Designing an antibody Fv against KhpA

The target is the RNA-binding protein KhpA from unclassified Elusimicrobiota, possibly a single domain of it.

Target sequence: MKELVEYIVKSLVDNSKEVNISIDDSEIGKVIKIKVDDSDKGRIIGKQGKIIKAIRQVVAAAATKKNEKYRVEVLE

Starting Fv, numbered sequentially along each chain: VH: EVQLQQFGAELVKPGASVKISCKASGYTFIDYDLDWVKQSHGKSLEWIGDIDPDAGEAVYNQKFKGKATLTVDKSSSTAYMELRSLTSEDTAIYYCARAWDGYFQHWGQGTSVTVSS VL: DIVMTQSPSSLSVSAGEKVTMSCKSSQSILDIDTDEYDLAWYQQKPGQPPKLLISGASTRASGVPDRFTGSGSGTDFTLTISSVQAEDLAVYYCQNNGDDINTFGAGTKLELK

Backbone model:
């Protein structure tokens, strides 16, 4: 999962060296945390959140195949 | 640091219009939508609408169509909301907010609009 | 439109007590494509703008203490404060921000005895 999200995010940003993907366990499941350079944050969110929603859809599909549940958060 | 600067008070007469501002800094203005939220004294928050600063396109809560007009000035990184045909029901604090992943993480301090004769 | 109903309208508790407040949506707010809920909780202290506490029904915003917990699914959501502190005196709002529609609950006012 981490590698999948990292690949997608690095393809979307200008500053791929600043991309950091981590997965934390929480009370309700696993949370994928996306950190990018400040100048790239808008690209990851996208207009009206369309890009981050698409990333979440890919994650949800991949997680279903593994019988896992993930949430996706873009770190400020 | 992301900041949304609003000025504190407007006193206006019924039937007039007011235009309030929200000056953004600390981020690329055209990359994020800006939202406006009304809060009447002792009442809940009401979403007025949002604006895409790049396209200048606004989406409104149906309740506020014809009452509010959202605009931007890209050169000054400033969003504006004009409220028309003011009545006492328009007396409220008006916030601008920048959405982060669909949630309002950055808020202005609000502009108090008081409509009195 | 989706209506967000909060209860109770106010709570009065002693410091250190656990509090639970409810937010109910008039219909399910699960995004079936992402398997996430578009639900937030905000804290508003007197004289201040609202502050984001919880996103995605259960994710704490940066800098929010562990005593704040968001939970729930479907139409029923809960904000819990495990041990209330004096600085928690505020009104708490839930918000549905799905699609292009933003709807807030009426708020729950937290007071200290």
């Amino acid at each position: 999962m981490k590698e999948l999200v990292e690949y997608i995010v690095k393809s979307l940003v200008d500053n791929s060296k600043e991309v950091n993907i981590s997965i934390d366990d929480s009370e309700i499941g696993k949370v994928i945390k996306i950190k990018v350079d400040d100048s790239d944050k808008g690209r990851i969110i996208g207009k009206q959140g369309k890009i981050i929603k698409a990333i979440r859809q890919v994650v949800a599909a991949a997680a279903t195949k593994k019988n896992e549940k993930y949430r996706v958060e873009v770190l400020e | 640091e992301v900041q949304l600067q609003q000025f504190g008070a407007e006193l206006v007469k019924p039937g007039a219009s007011v235009k309030i501002s929200c000056k953004a800094s600390g981020y690329t203005f055209i990359d994020y939508d800006l939202d406006w939220v009304k809060q009447s004294h002792g009442k809940s928050l009401e979403w007025i609408g949002d604006i895409d600063p790049d396209a200048g396109e606004a989406v409104y809560n149906q309740k506020f169509k014809g009452k509010a007009t959202l605009t931007v000035d890209k050169s000054s990184s400033t969003a504006y909301m004009e409220l028309r045909s003011l009545t006492s029901e328009d007396t409220a604090i008006y916030y601008c907010a920048r959405a982060w992943d669909g949630y309002f993480q950055h808020w202005g301090q609000g502009t108090s609009v008081t409509v009195s004769s | 439109d989706i209506v967000m109903t909060q209860s109770p309208s106010s709570l009065s508790v002693s410091a250190g007590e656990k509090v639970t407040m409810s937010c109910k949506s008039s219909q399910s707010i699960l995004d079936i494509d992402t398997d996430e809920y578009d639900l937030a909780w905000y804290q508003q202290k007197p004289g201040q703008p609202p502050k984001l506490l919880i996103s995605g029904a259960s994710t704490r915003a940066s800098g929010v203490p562990d005593r704040f917990t968001g939970s729930g699914s479907g139409t029923d959501f809960t904000l819990t404060i495990s041990s209330v502190q004096a600085e928690d005196l505020a009104v708490y709002y839930c918000q549905n921000n799905g699609d292009d529609i933003n709807t807030f609950g009426a708020g729950t006012k937290l007071e200290l005895k």

All structures and binding outcomes here are computer predictions, not measurements.

The first candidate carries heavy-chain Asp52Asn/Asp54Ser, replacing two CDR-H2 aspartates that only graze target Lys47. Against the target, it shows a large loss in predicted affinity. The model cannot place it reliably. Negative charge near Lys47 may matter more than the light contact suggests, though the two mutations cannot be separated. The starting design remains the current lead.

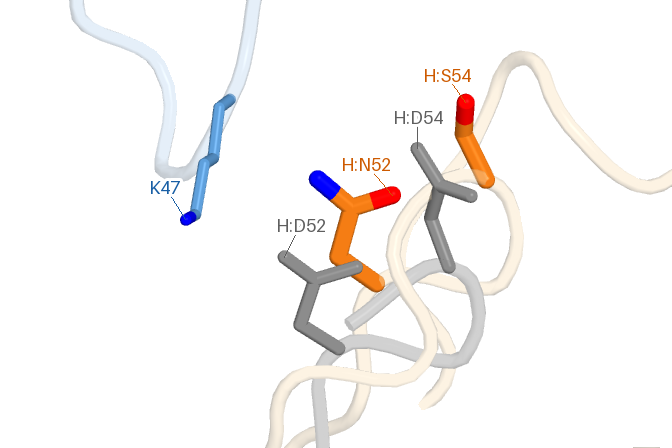
Heavy-chain Asp52Asn/Asp54Ser near target Lys47, with old side chains gray, new ones orange and target residues blue. In every panel, a dashed line is a polar contact in that particular model; the discussion ignores those that don't recur across predictions.

Heavy-chain Trp100Phe changes a CDR-H3 residue that rests against target Lys41, Ile45, Val74 and Glu76 and hydrogen-bonds to the Val74 backbone. The prediction flags an affinity gain. Phenylalanine gives up the hydrogen bond but keeps all four neighbors, so its smaller ring probably fits this partly hydrophobic patch better. This candidate becomes the current lead.

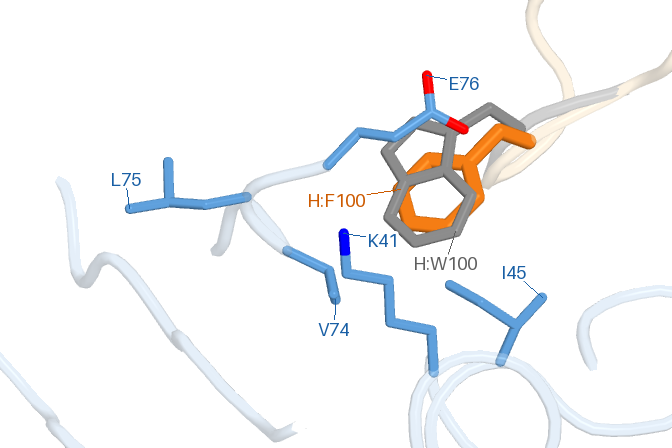
Heavy-chain Trp100Phe with target Lys41, Ile45, Val74, Leu75 and Glu76.

Light-chain Thr34Glu alters a CDR-L1 residue lying against target Lys53 and Arg56. This binder is predicted to bind much more weakly than the current lead. No dependable complex emerges, so contacts cannot explain the loss. Although glutamate would seem to suit two basic partners, it may crowd a loop already rich in acids.

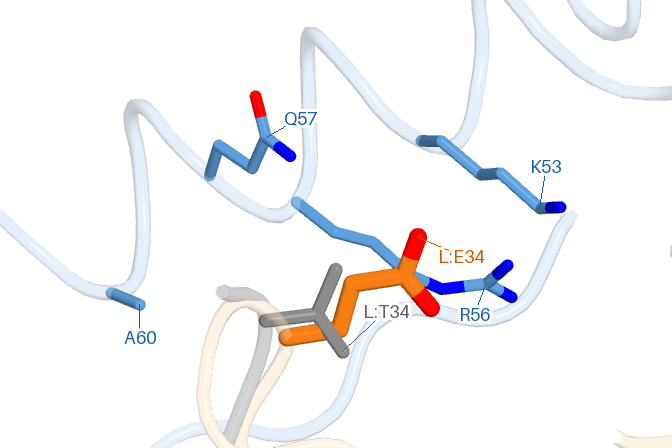
Light-chain Thr34Glu with target Lys53, Arg56, Gln57 and Ala60.

Heavy-chain Phe100Ala removes the ring that sits against target Lys41, Ile45, Val74 and Glu76. Following the mutation, the modelled complex is less stable. Alanine only brushes Ile45. Heavy-chain Asp101 shifts from target Ile45 to Ile52, heavy-chain Asp54 loses a salt bridge to target Lys47, and heavy-chain His106 loses its hydrogen bond to target Glu76. The ring appears both to fill the patch and to steady the surrounding contacts.

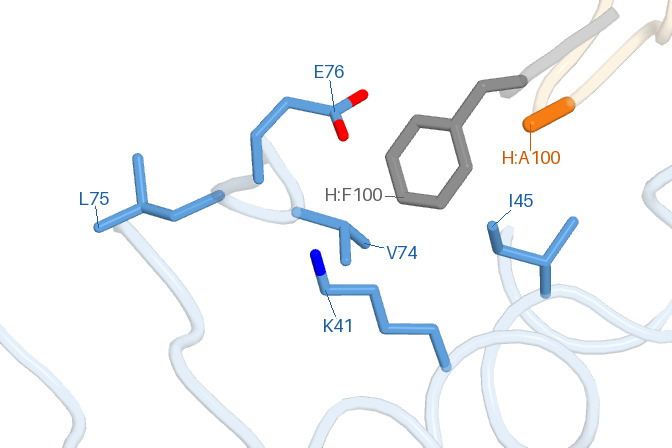
Heavy-chain Phe100Ala with target Lys41, Ile45, Val74, Leu75 and Glu76.

The next candidate is heavy-chain Tyr32Trp/Phe100Arg. Tyr32, in CDR-H1, lightly touches target Lys41 and Gly42, while Phe100 covers the patch around target Ile45 and Val74. The result is a large drop in computed affinity. The binding position is too uncertain to read. Arginine may be ill suited to nonpolar residues and a nearby lysine, or tryptophan may be too bulky, and either could account for the drop.

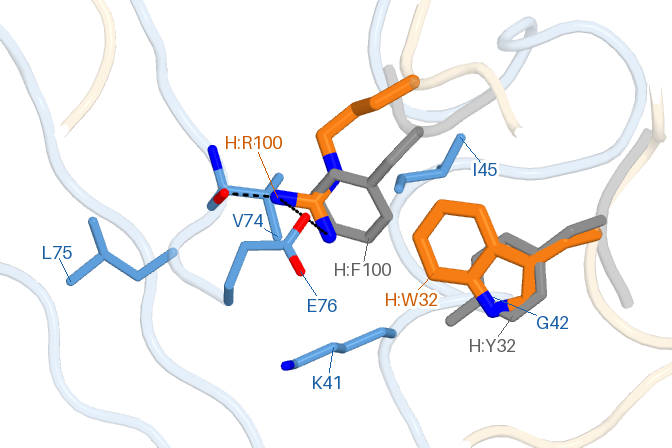
Heavy-chain Tyr32Trp/Phe100Arg with target Lys41, Gly42, Ile45, Val74 and Glu76.

Light-chain Gly56Asp adds a side chain where CDR-L2 just reaches target Arg71. The model flags an affinity loss. Asp56 does form a salt bridge with Arg71, but the one between heavy-chain Asp54 and target Lys47 disappears. A side chain here may strain the loop or shift the binder enough to outweigh the new charge pair.

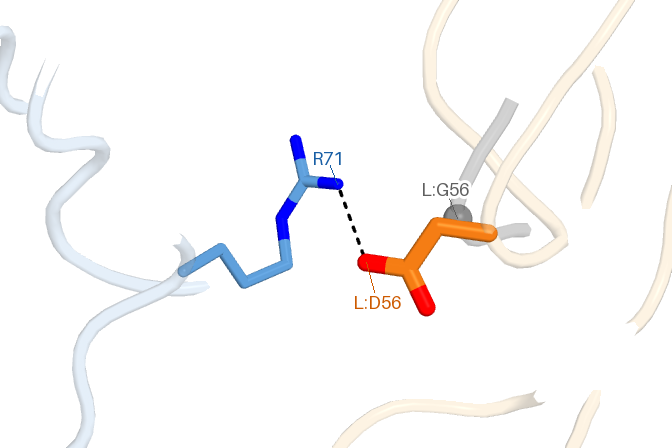
Light-chain Gly56Asp beside target Arg71.

Heavy-chain Asp101Ser changes a CDR-H3 residue that contacts target Ile45 and forms a salt bridge with target Arg56. This binder is expected to bind far more weakly than the current lead. The model finds no trustworthy arrangement for it. Serine is polar but short and neutral, so the missing charge pair is the likely cause.

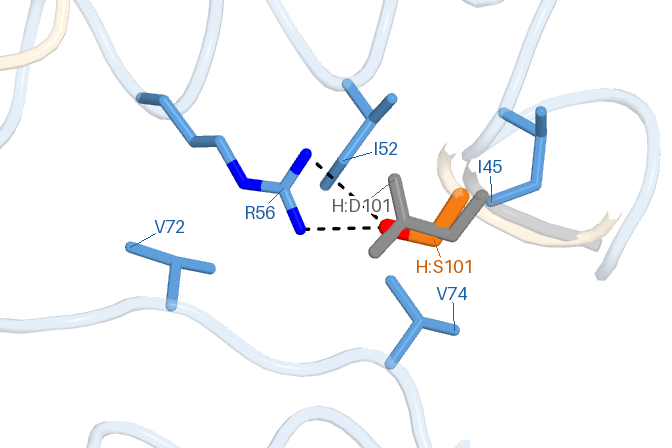
Heavy-chain Asp101Ser with target Ile45, Ile52, Arg56, Val72 and Val74.

Heavy-chain Asp101Leu puts a hydrophobic side chain at the same position, in place of the aspartate that meets target Ile45 and Arg56. With this mutation, the predicted complex is much less stable. Its geometry is again unresolved. Leucine might have suited the nearby isoleucines, but the two replacements together suggest that this position needs a negative partner for Arg56.

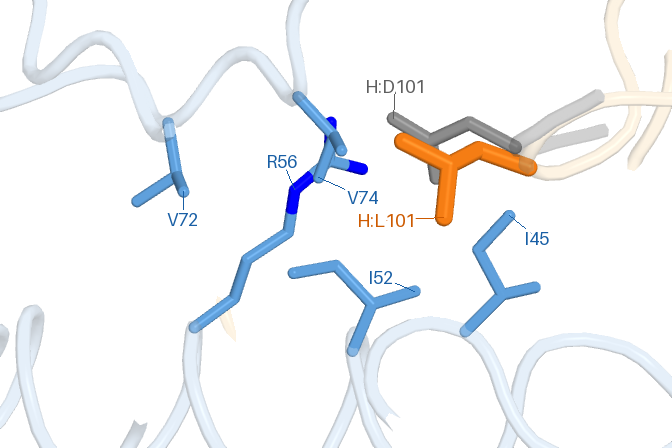
Heavy-chain Asp101Leu with target Ile45, Ile52, Arg56, Val72 and Val74.

Light-chain Thr59Val swaps a hydroxyl for a methyl in CDR-L2, where threonine hydrogen-bonds to target Arg71 and leans on target Glu73. There is essentially no change in predicted affinity. Valine keeps the Glu73 contact and loses the hydrogen bond, while heavy-chain Asp101 picks up target Ile52. The hydroxyl seems dispensable, but the current lead stays as it is.

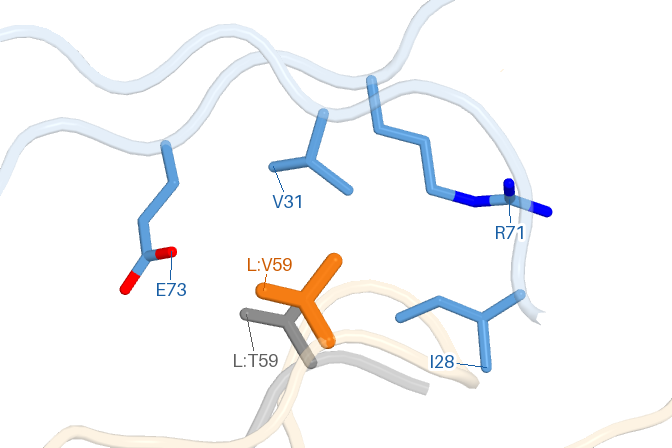
Light-chain Thr59Val with target Ile28, Val31, Arg71 and Glu73.

Light-chain Asp33Pro replaces a CDR-L1 residue that rests on target Gln57. The calculation points to an affinity loss. Proline still meets Gln57, but light-chain Thr34 moves from target Lys53 to Gln57. Two hydrogen bonds also go, from light-chain Glu36 to the target Val72 backbone and from heavy-chain His106 to target Glu76. Proline's rigid backbone probably reshapes the loop.

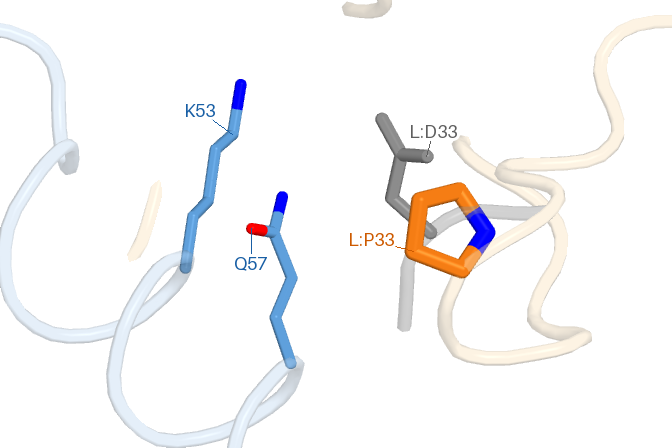
Light-chain Asp33Pro with target Lys53 and Gln57.

Light-chain Ser58Asp changes a CDR-L2 serine in faint contact with target Ile28. This binder is predicted to bind about as strongly as the current lead. Aspartate sits more firmly against Ile28 and pairs with target Arg71, and heavy-chain Asp101 gains target Ile52. The cost of pulling charged groups out of water may cancel the benefit, and the mutation is not kept.

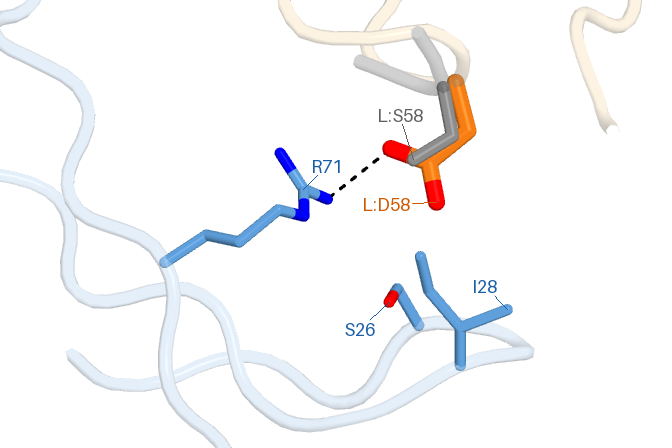
Light-chain Ser58Asp with target Ser26, Ile28 and Arg71.

Light-chain Thr59Ile returns to the threonine that hydrogen-bonds to target Arg71 and touches target Glu73. Following this mutation, the modelled complex is much more stable. Isoleucine lies against Val31, Arg71 and Glu73 on the target's strands. Since valine made no difference, the likely benefit is the extra carbon, which reaches Val31 and the nonpolar stem of Arg71. This candidate becomes the current lead, carrying heavy-chain Phe100 with it.

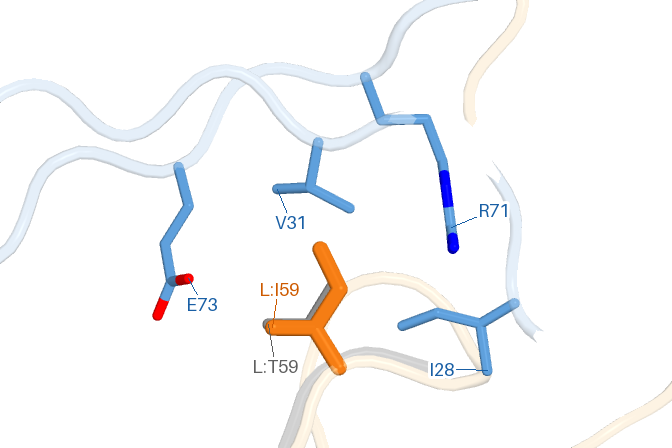
Light-chain Thr59Ile with target Ile28, Val31, Arg71 and Glu73.

Light-chain Asp33Glu lengthens the acidic side chain that rests on target Gln57. Computed affinity shows no real change. Glutamate adds a hydrogen bond to Gln57 and a salt bridge to target Lys53. Meanwhile, target Lys47 gains contact with heavy-chain Asp52 but loses its salt bridge to heavy-chain Asp54. The gains and losses may offset each other, and the current lead keeps its aspartate.

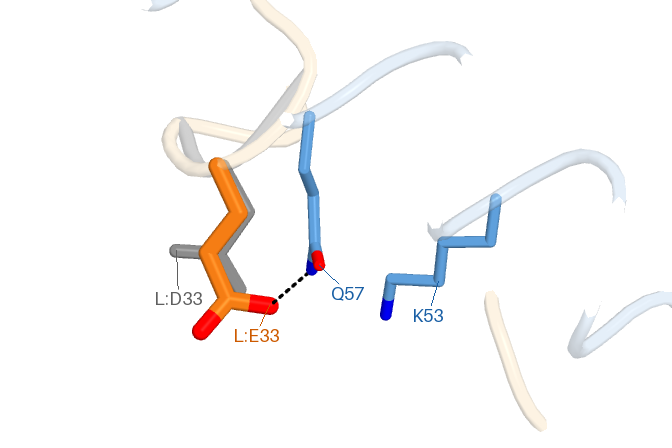
Light-chain Asp33Glu with target Lys53 and Gln57.

Heavy-chain Tyr32Phe/Asp33Glu changes two neighbors in CDR-H1. Tyr32 skims target Asp38, Lys41 and Gly42, and Asp33 has no lasting contact with the target. The model flags an affinity gain. Phe32 settles against Lys41 and Gly42, while Glu33 reaches target Gln48 and hydrogen-bonds to its backbone, although heavy-chain Asp101 loses touch with target Ile45. A closer-fitting ring, a longer acid or both could be responsible. The pair is carried into the current lead.

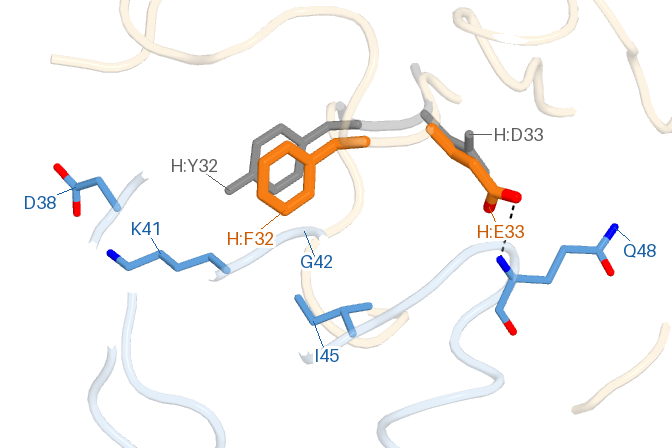
Heavy-chain Tyr32Phe/Asp33Glu with target Asp38, Lys41, Gly42, Ile45 and Gln48.

Heavy-chain Tyr103Arg replaces a CDR-H3 residue that makes no consistent contact with the target. This binder is expected to bind about as well as the current lead. Arginine hydrogen-bonds to the target Val74 backbone, and heavy-chain Asp101 regains target Ile45. Ordering such a flexible side chain may cost as much as the bond returns, and the tyrosine stays.

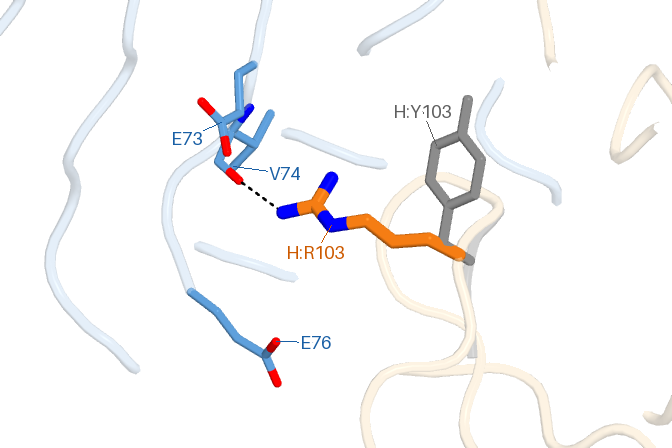
Heavy-chain Tyr103Arg with target Glu73, Val74 and Glu76.

Heavy-chain Glu57Asp shortens a CDR-H2 side chain that does not regularly reach the target. After the mutation, the predicted complex is about equally stable. Aspartate makes no contact either, and heavy-chain Glu33 no longer rests against target Gln48. A conservative change outside the contact surface probably has little to act on, and it is not adopted.

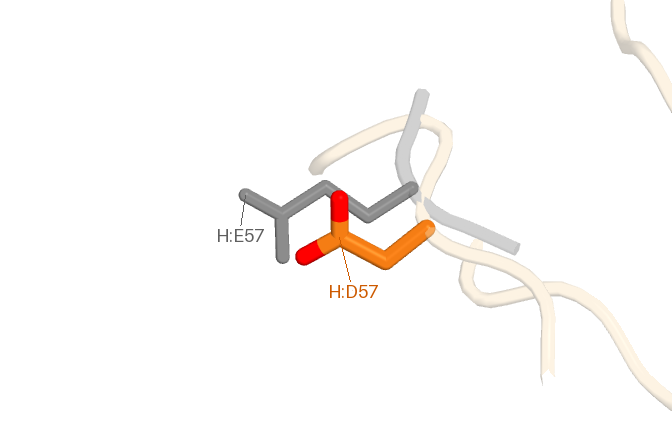
Heavy-chain Glu57Asp, with no target residue near enough to be drawn.

Light-chain Thr34Glu/Asp38Tyr combines two CDR-L1 mutations. Thr34 lies against target Lys53 and Arg56, whereas Asp38 has no persistent partner on the target. The candidate shows a loss in predicted affinity. Glu34 touches both basic residues without forming a salt bridge, and Tyr38 only grazes them. Light-chain Asp31 loses its salt bridge to Lys53, and light-chain Asp33 leaves target Gln57. As with Thr34Glu alone, the longer acid may be disturbing its neighbors.

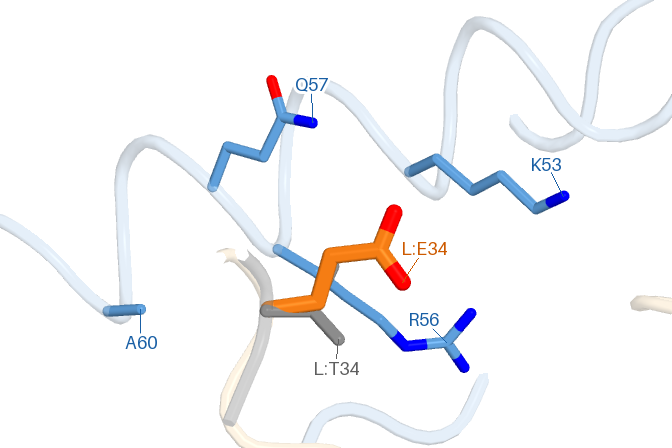
Light-chain Thr34Glu with target Lys53, Arg56, Gln57 and Ala60.

Light-chain Asp38Tyr, taken alone, replaces that unengaged aspartate and leaves Thr34 in place. The prediction indicates little or no effect on affinity. Tyrosine now rests against target Arg56, to no evident benefit, and is not kept. Its neutrality suggests that Glu34 was the main liability in the double mutant.

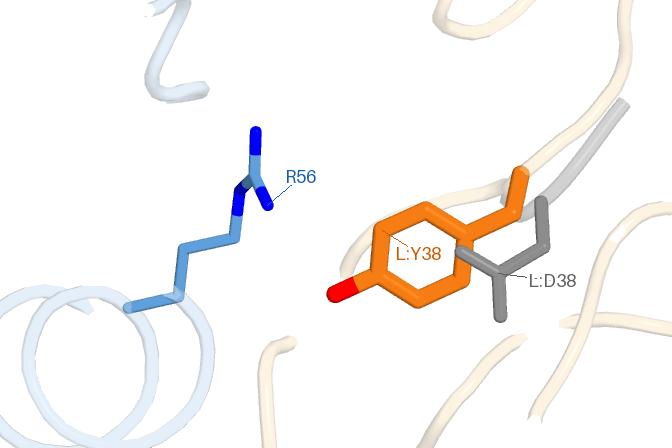
Light-chain Asp38Tyr beside target Arg56.

The best design overall carries heavy-chain Tyr32Phe/Asp33Glu/Trp100Phe and light-chain Thr59Ile. It is predicted to bind far more strongly than the starting Fv, with a confidently modelled interface.

Final sequence: VH: EVQLQQFGAELVKPGASVKISCKASGYTFIDFELDWVKQSHGKSLEWIGDIDPDAGEAVYNQKFKGKATLTVDKSSSTAYMELRSLTSEDTAIYYCARAFDGYFQHWGQGTSVTVSS VL: DIVMTQSPSSLSVSAGEKVTMSCKSSQSILDIDTDEYDLAWYQQKPGQPPKLLISGASIRASGVPDRFTGSGSGTDFTLTISSVQAEDLAVYYCQNNGDDINTFGAGTKLELK

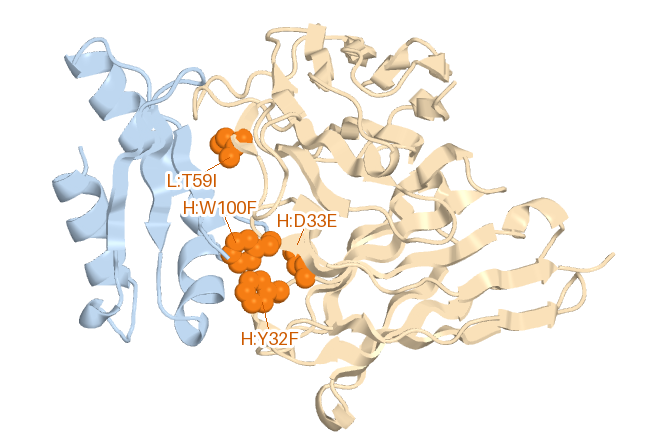
The whole final complex, with the target pale blue, the binder pale orange and the side chains that differ from the start as orange spheres.

Against KhpA, the predictions favor well-fitted hydrophobic side chains at two sites. Heavy-chain position 100 does best with phenylalanine, against target Lys41, Ile45, Val74, Leu75 and Glu76. Light-chain position 59 does best with isoleucine, long enough to span target Val31, Arg71 and Glu73. Heavy-chain Phe32 and Glu33, favored as a pair, extend the interface to target Gly42 and Gln48.

Around these sites, the predictions favor keeping acids opposite the target's basic residues. The clearest case is heavy-chain Asp101 with target Arg56, followed by heavy-chain Asp52 and Asp54, tested together, with target Lys47. In the final model, light-chain Asp31 and Asp99 also pair with target Lys53, light-chain Asp35 with target Lys69, and light-chain Glu36 with target Arg56, while heavy-chain Arg98 and His106 hold target Glu76.

The predictions argue against neutralizing the tested heavy-chain acids, removing the ring at heavy-chain position 100, or placing proline at light-chain position 33. They also prefer the small light-chain residues Thr34 and Gly56 to acidic replacements. Even on this basic surface, an added salt bridge does not by itself bring a predicted gain, so the predictions favor preserving the existing charge pairs and improving the fit beside them.